Shaping a minibinder for a helix-turn-helix protein

The target is a putative DNA-binding helix-turn-helix protein from Candidatus Terasakiella magnetica, possibly just one domain of it. The binding site is a largely helical surface with polar residues scattered among hydrophobic ones. All structures and binding effects described here are computed, not measured.

Target sequence: MNKGEFIKIAQFLTGEKEKWLDQMHVLTQISKPHLVSYGKGERDIPNVHALFLRHMYYLLKVYPDLYVDLNVLMRKPVTCDETLPNYKDISQKTALLGKIKSLEQQLRKIHRLSDIDKSNDD

Starting binder, 66 residues: MSRRRRRRRRREAIERQIEILEEMLEEAEEELEELENSDDPDEDLIQSIKNLIRVIKLHIRLLRRL

Structure prediction before any mutation:
């Protein structure tokens, strides 16, 4: 995975450029120094991390309801003391999903411009 | 869109994601073993892959409940 693909995926998953680093850390548990290095192209992204990032990108793009359902379930308390992903930012993921759905609705309106013209003739 | 067709597509998507994650898990466990056995292991990378394995396992578990 090159830095261009990494940046594209990171922006899509986080929806916010300014806080992308913190949000990516929460989503992936990749350290912030490694995330910075991947964005600059200074370090090669491990193959398994690249596969997981592509998986998350596909899931959010194609099956956003499934992505949200997973994140809701992951917010439930874990009694273990392990370093599970912190999903306190689930509201941010919900906001990202809302932005994606709004963009999808806008895209549908664009694709239906000719259909809207036909409907207006009714 | 029919309710049955939407439900079928969701189930098929869930099954596909589980299969992909199981393959990822195997690759991540292999990579972790290689890094832990290396002569000068990158401790931050090792911890990152351990965390990824936990996230992948959690995703598989949750998808099976959906």
């Amino acid at each position: 995975m090159n830095k261009g693909e990494f940046i594209k995926i990171a922006q899509f998953l986080t929806g916010e450029k300014e806080k992308w680093l913190d949000q990516m850390h929460v989503l992936t548990q990749i350290s912030k120094p490694h995330l910075v290095s991947y964005g600059k192209g200074e370090r090669d992204i491990p193959n398994v991390h690249a596969l997981f990032l592509r998986h998350m990108y596909y899931l959010l793009k194609v099956y956003p309801d499934l992505y949200v359902d997973l994140n809701v379930l992951m917010r439930k308390p874990v009694t273990c003391d392990e370093t599970l992903p912190n999903y306190k930012d689930i509201s941010q993921k919900t906001a990202l999903l809302g932005k994606i759905k709004s963009l999808e609705q806008q895209l549908r309106k664009i694709h239906r411009l000719s259909d809207i013209d036909k409907s207006n003739d009714d | 869109m029919s309710r049955r067709r939407r439900r079928r597509r969701r189930r098929e998507a869930i099954e596909r994601q589980i299969e992909i994650l199981e393959e990822m898990l195997e690759e991540a466990e292999e990579e972790l073993e290689e890094l832990e056995n290396s002569d000068d292991p990158d401790e931050d990378l090792i911890q990152s892959i351990k965390n990824l394995i936990r996230v992948i396992k959690l995703h598989i578990r949750l998808l099976r409940r959906l």

The binder lays two helices against the site. Each step modifies the current lead, initially this starting design.

The first step is Leu66→Trp, at the binder's tail, where leucine touches target Asp69 and Leu73. If it goes ahead, the current lead is predicted to remain the better binder. Tryptophan reaches target Tyr63, Asp65 and Leu66 and hydrogen-bonds to Asp69, but the binder shifts and its Arg10 loses a salt bridge. The bulky ring may cost more than it gains.

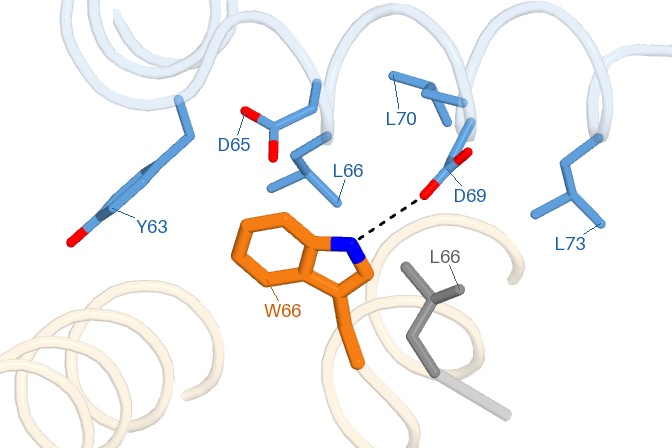
Leu66→Trp near target Tyr63 and Asp69, with the old side chain gray, the new one orange and target residues blue. Only one of the repeated predictions is pictured each time, with dashes for its possible hydrogen bonds; the text follows the consensus of the predictions, so the two can differ.

Arg10→Phe replaces the first-helix arginine that pairs with target Asp69. Calculations indicate that it strongly disfavors complex formation. No reliable pose emerges, plausibly because phenylalanine offers no positive charge to this acidic patch.

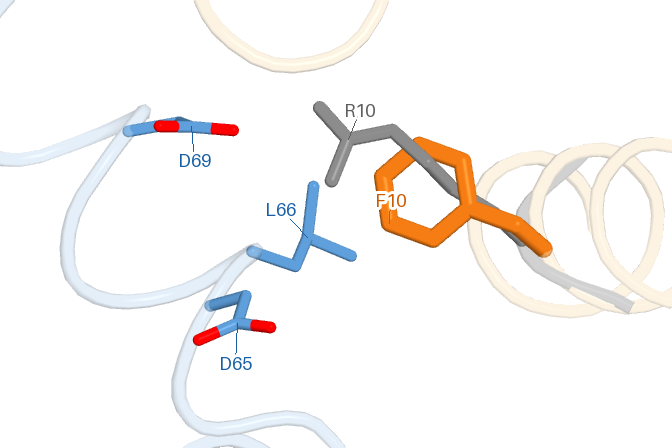
Arg10→Phe, overlaid on the earlier pose, near target Asp65 and Asp69.

Glu27→Met changes a first-helix residue that hydrogen-bonds to target Asn47. The resulting complex is likely tighter than the current lead's. Methionine rests against target Leu51, and binder Leu21 gains target Phe52, although binder Gln17 loses its hydrogen bond. A nonpolar chain seems to suit this hydrophobic edge, and the replacement is kept.

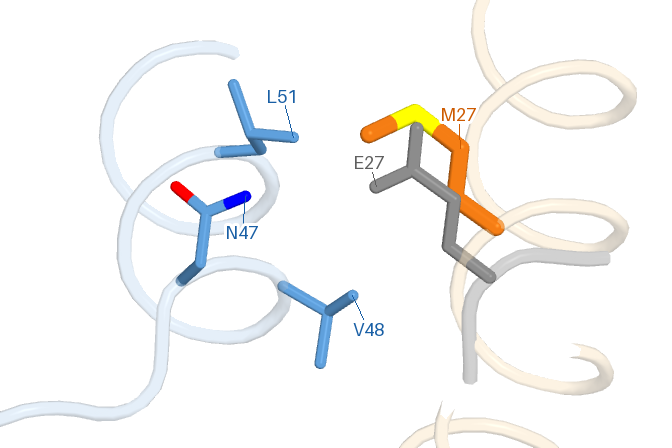
Glu27→Met beside target Asn47, Val48 and Leu51.

Next comes Gln17→Asn + Glu31→Arg, both in the first helix. Gln17 lies against target His55 and Leu59, while Glu31 has no stable partner. The modeled complex suggests much looser binding. The binder moves and neither new residue holds a contact, but the two effects cannot be separated.

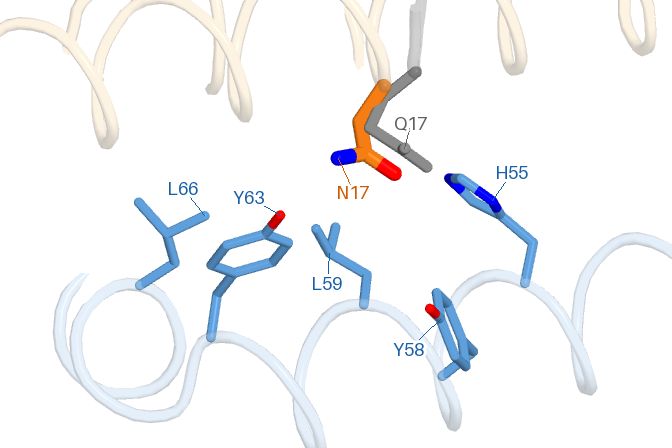
Gln17→Asn near target His55 and Leu59.

His59→Met alters a second-helix residue touching target Phe52 and Met74. Swapped into the current lead, it is predicted to impair binding severely. The binder finds no dependable placement, hinting that the flat histidine ring fits in a way a flexible chain cannot.

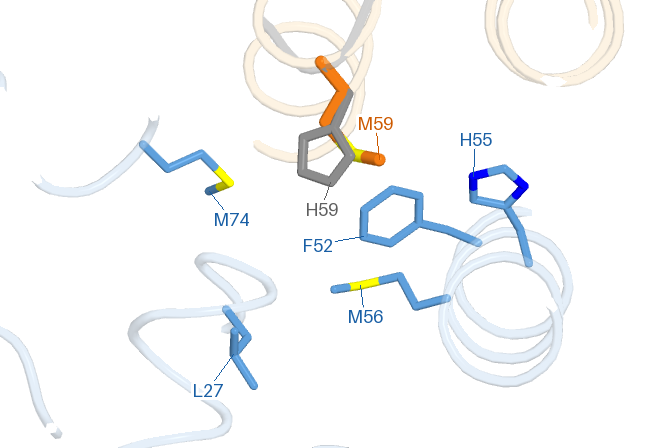
His59→Met, overlaid on the earlier pose, near target Phe52 and Met74.

Ala28→Glu + Leu62→Ile involves a first-helix contact with target Val48 and a second-helix contact with target Leu70, Leu73 and Met74. With both, the binder is expected to fall far behind the current lead. Its pose is uncertain. Either a charge beside valine or isoleucine's different branching could be responsible.

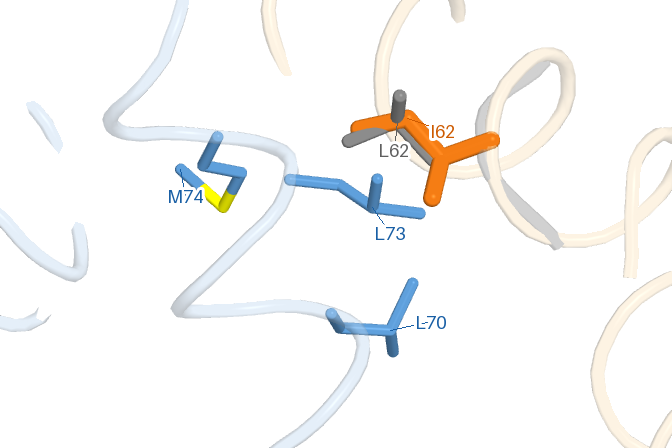
Leu62→Ile, overlaid on the earlier pose, near target Leu70, Leu73 and Met74.

In His59→Met + Leu66→Met, the histidine starts against target Phe52 and Met74, and the leucine against target Asp69, Leu70 and Leu73. Calculations indicate that the pair greatly disfavors association. Binder Met59 meets target Phe52, Met56 and Leu59, and binder Met66 meets target Tyr63 and Leu66, but the pose changes and the Arg10 salt bridge breaks. His59→Met fared poorly alone, making it the likelier cause.

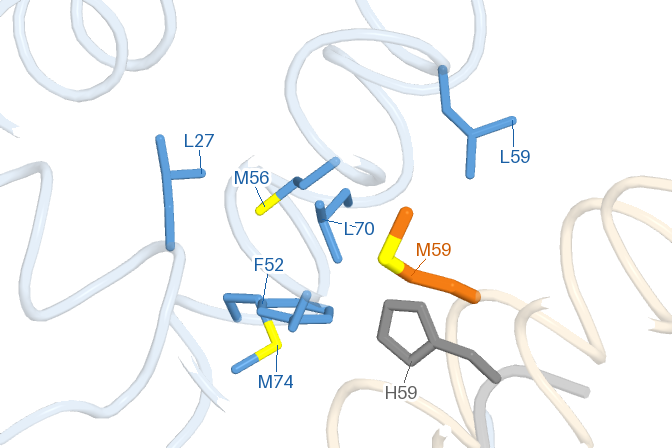
His59→Met among target Phe52, Met56 and Leu59.

Gln17→Asn + Ser48→Asp changes both helices: Gln17 touches target His55 and Leu59, and Ser48 hydrogen-bonds to target His49. This complex is likely tighter than the current lead's. In a shifted pose, Asn17 hydrogen-bonds to target His55, while Asp48 touches target Ile30 and hydrogen-bonds to His34 and the Ser31 backbone. Binder Asn51 also bonds to the target's Gln29 backbone. This polar network may explain the gain, though neither replacement is isolated. Both are carried forward.

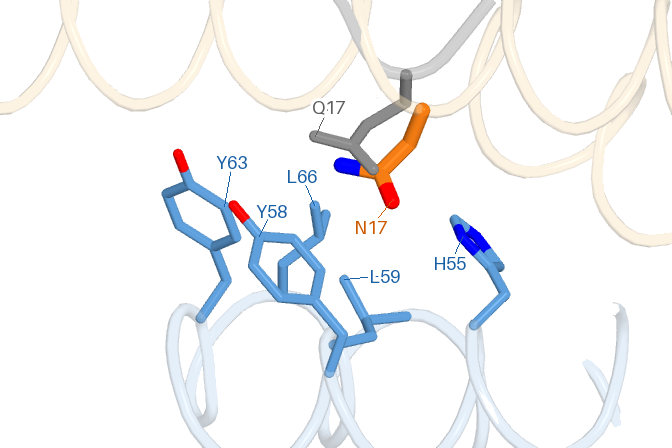
Gln17→Asn beside target His55, Tyr58 and Leu59.

Asp48→Met + Arg54→Tyr replaces that aspartate, bonded to target Ser31 and His34, and a second-helix arginine with no lasting contact. Modeling suggests that binding loosens greatly. No convincing pose appears. Methionine cannot reproduce aspartate's hydrogen bonds, though the tyrosine may also contribute.

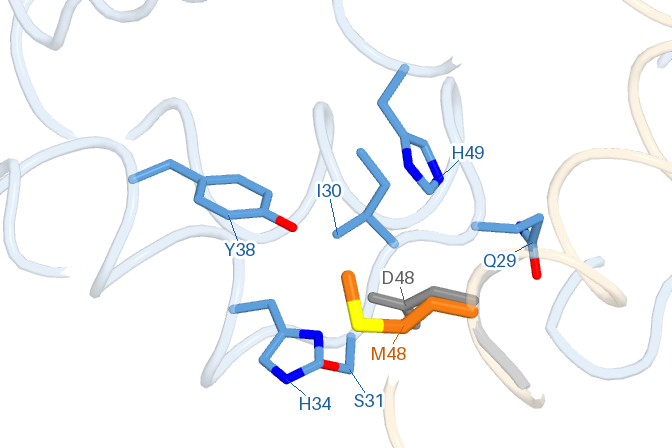
Asp48→Met, overlaid on the earlier pose, near target Ile30, Ser31 and His34.

Ala13→Ile + Leu63→Met changes a first-helix contact with target Tyr63 and a second-helix contact with target Leu66. Swapped in, the pair leaves predicted binding about the same. Ile13 keeps the tyrosine, and Met63 spreads across target Leu59, Leu66 and Leu70. The added packing may be offset by the loss of the Asn17 hydrogen bond and of Arg10's salt bridge, which in the current lead goes to target Asp65. Neither replacement is kept.

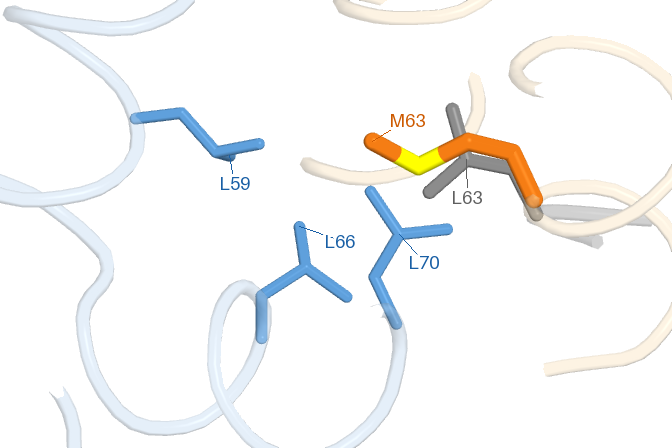
Leu63→Met beside target Leu59, Leu66 and Leu70.

Met27→Arg + Leu66→Tyr replaces the methionine on target Leu51 and the tail leucine, now only grazing target Leu66 and Asp69. If both go ahead, the current lead is expected to be by far the better binder. Tyr66 touches target Leu66 and hydrogen-bonds to Asp69, but the binder shifts and Arg27 scarcely reaches target Val48 and Leu51. Either the charge on a hydrophobic edge or the aromatic tail could matter.

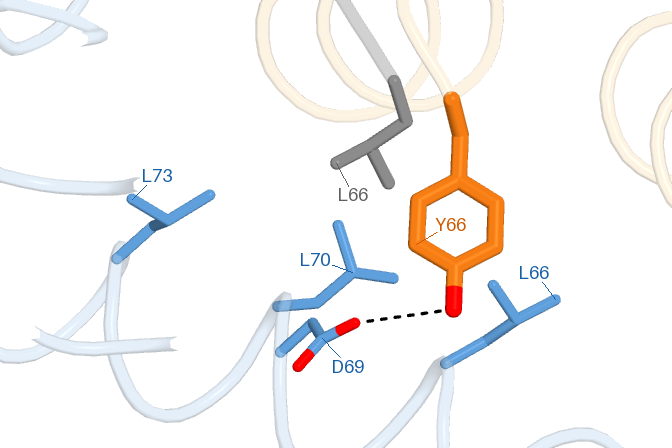
Leu66→Tyr near target Leu66 and Asp69.

Ala28→Leu + Asn51→Gln lengthens two side chains: the alanine brushes target Val48, and the asparagine bonds to the target's Gln29 backbone. Calculations indicate that complex formation is strongly disfavored. The pose is unresolved; perhaps leucine crowds its neighbors, or glutamine overshoots the backbone.

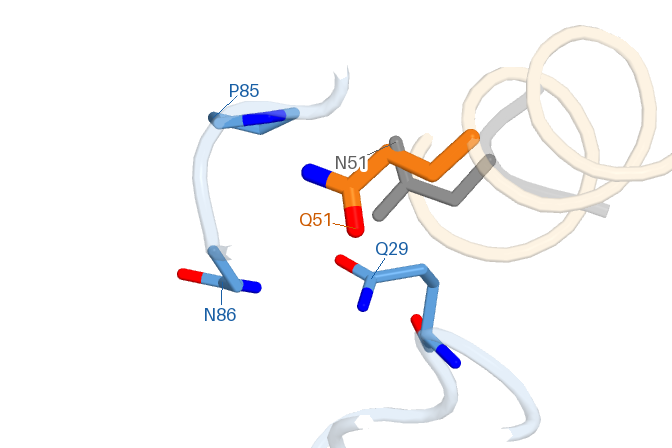
Asn51→Gln, overlaid on the earlier pose, near target Gln29.

His59→Met returns, with the histidine now against target Phe52 and Met56. The complex is likely looser than the current lead's. Methionine touches target Phe52 and Leu70, but the binder moves, and its Arg10, Ala13 and Ile14 lose contacts. The histidine may help position the whole binder.

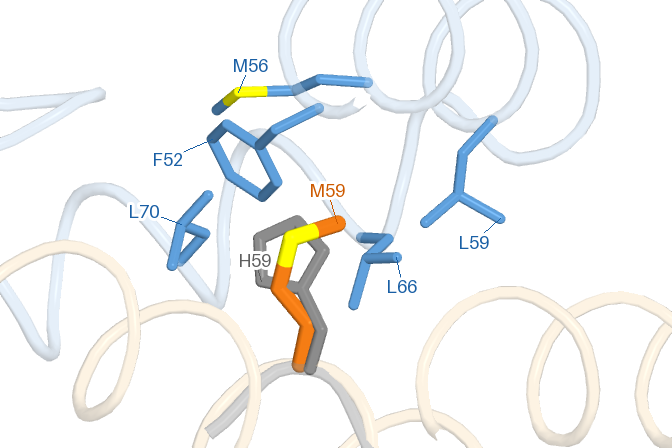
His59→Met near target Phe52, Met56 and Leu70, with the old binder overlaid on the new pose.

Arg10→Ala + Leu58→Phe replaces the partner of target Asp65 and a second-helix leucine skimming target Met74. The modeled complex suggests far weaker binding. Phe58 packs against target Leu73, Met74 and Leu84, but in the shifted pose the salt bridge is gone and binder Ala13 and Ile14 lose their partners. The missing arginine is a plausible cause, though the ring may share responsibility.

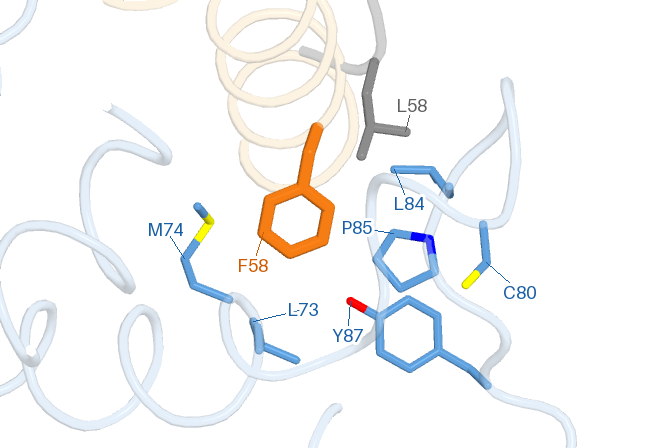
Leu58→Phe among target Leu73, Met74 and Leu84.

Leu21→Asp + Leu66→Met changes a first-helix leucine on target His55 and the tail's light contact with target Leu66 and Asp69. Introduced together, they are predicted to impair binding. Met66 covers target Leu66, Asp69, Leu70 and Leu73, but Asp21 hardly reaches His55, the pose moves and the Arg10 salt bridge disappears. Placing a charge in the binder's hydrophobic face may be the larger cost.

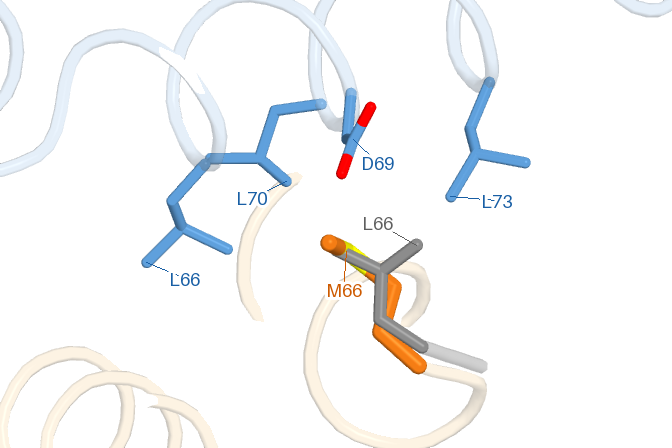
Leu66→Met beside target Leu66, Asp69, Leu70 and Leu73.

Arg10→Ile again replaces the partner of target Asp65. With it, the binder is expected to trail the current lead badly. Isoleucine makes no steady contact, and binder Ile14 slips off target Leu66. Arginine's reach and charge both appear useful here.

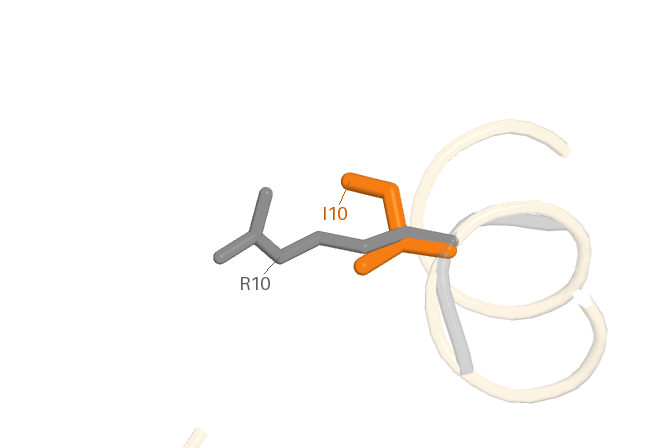
Arg10→Ile, with the old binder overlaid on the new pose and no target residue near enough to draw.

Arg61→Met + Leu66→Met changes two lightly engaged residues: the second-helix arginine grazes target Glu82, and the tail leucine grazes target Leu66 and Asp69. Calculations indicate that the pair favors complex formation. The binder resettles with Met61 on target Tyr87, Met66 on target Leu66 and its Leu58 on target Leu70. Broader hydrophobic contact is a likely reason, though neither methionine can be credited alone. Both are kept.

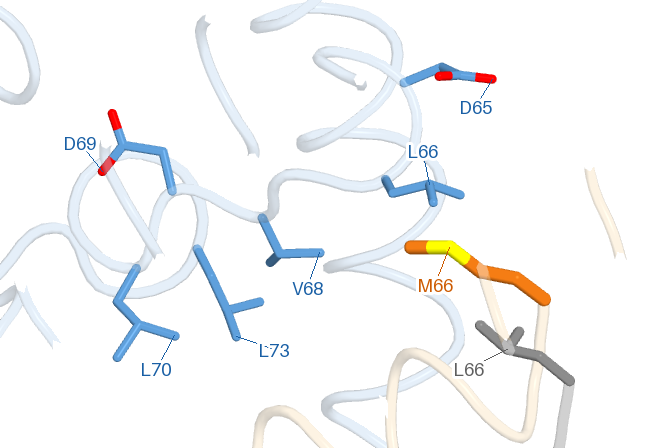
Leu66→Met near target Leu66, Val68 and Leu70.

Asp48→Thr replaces the aspartate that touches target Ile30 and bonds to Ser31 and His34. The complex is likely much looser than the current lead's. Threonine keeps the His34 bond and touches target His49, but loses Ile30 and the Ser31 backbone. A carboxylate seems better able to hold both hydrogen-bond partners.

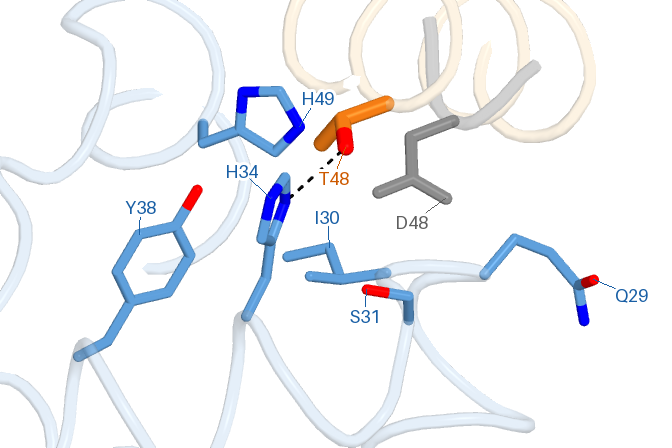
Asp48→Thr near target Ile30, Ser31, His34 and His49.

The best design overall carries Gln17→Asn + Glu27→Met + Ser48→Asp + Arg61→Met + Leu66→Met. It is predicted to bind far better than the starting design, with a confidently modeled interface.

Final sequence: MSRRRRRRRRREAIERNIEILEEMLEMAEEELEELENSDDPDEDLIQDIKNLIRVIKLHIMLLRRM

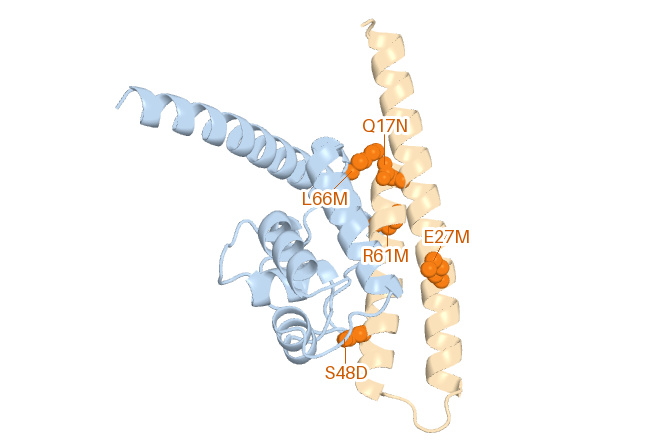
The final complex, with the target pale blue, the binder pale orange and side chains that differ from the start as orange spheres.

The predictions favor a hydrophobic center with polar anchors around it. Binder Leu21, Met24, Met27, Leu52, Val55 and Ile56 cover target Val48, Leu51, Phe52 and His55, with binder His59 against target Phe52 and Met56. Nonpolar chains at binder positions 58, 61, 62 and 66 extend the contact to target Leu66, Val68, Leu70, Tyr87 and Ile90. The best-supported anchors are binder Arg10, facing target Asp65, and binder Asp48, facing target Ser31 and His34. Short amides at binder positions 17 and 51 add hydrogen bonds to target His55 and Gln29.

The predictions argue against nonpolar replacements for binder Arg10, methionine at 59, threonine at 48 and tryptophan at 66. More tentatively, since these came only in pairs, they also disfavor charges at binder positions 21 and 27 and larger side chains at 28.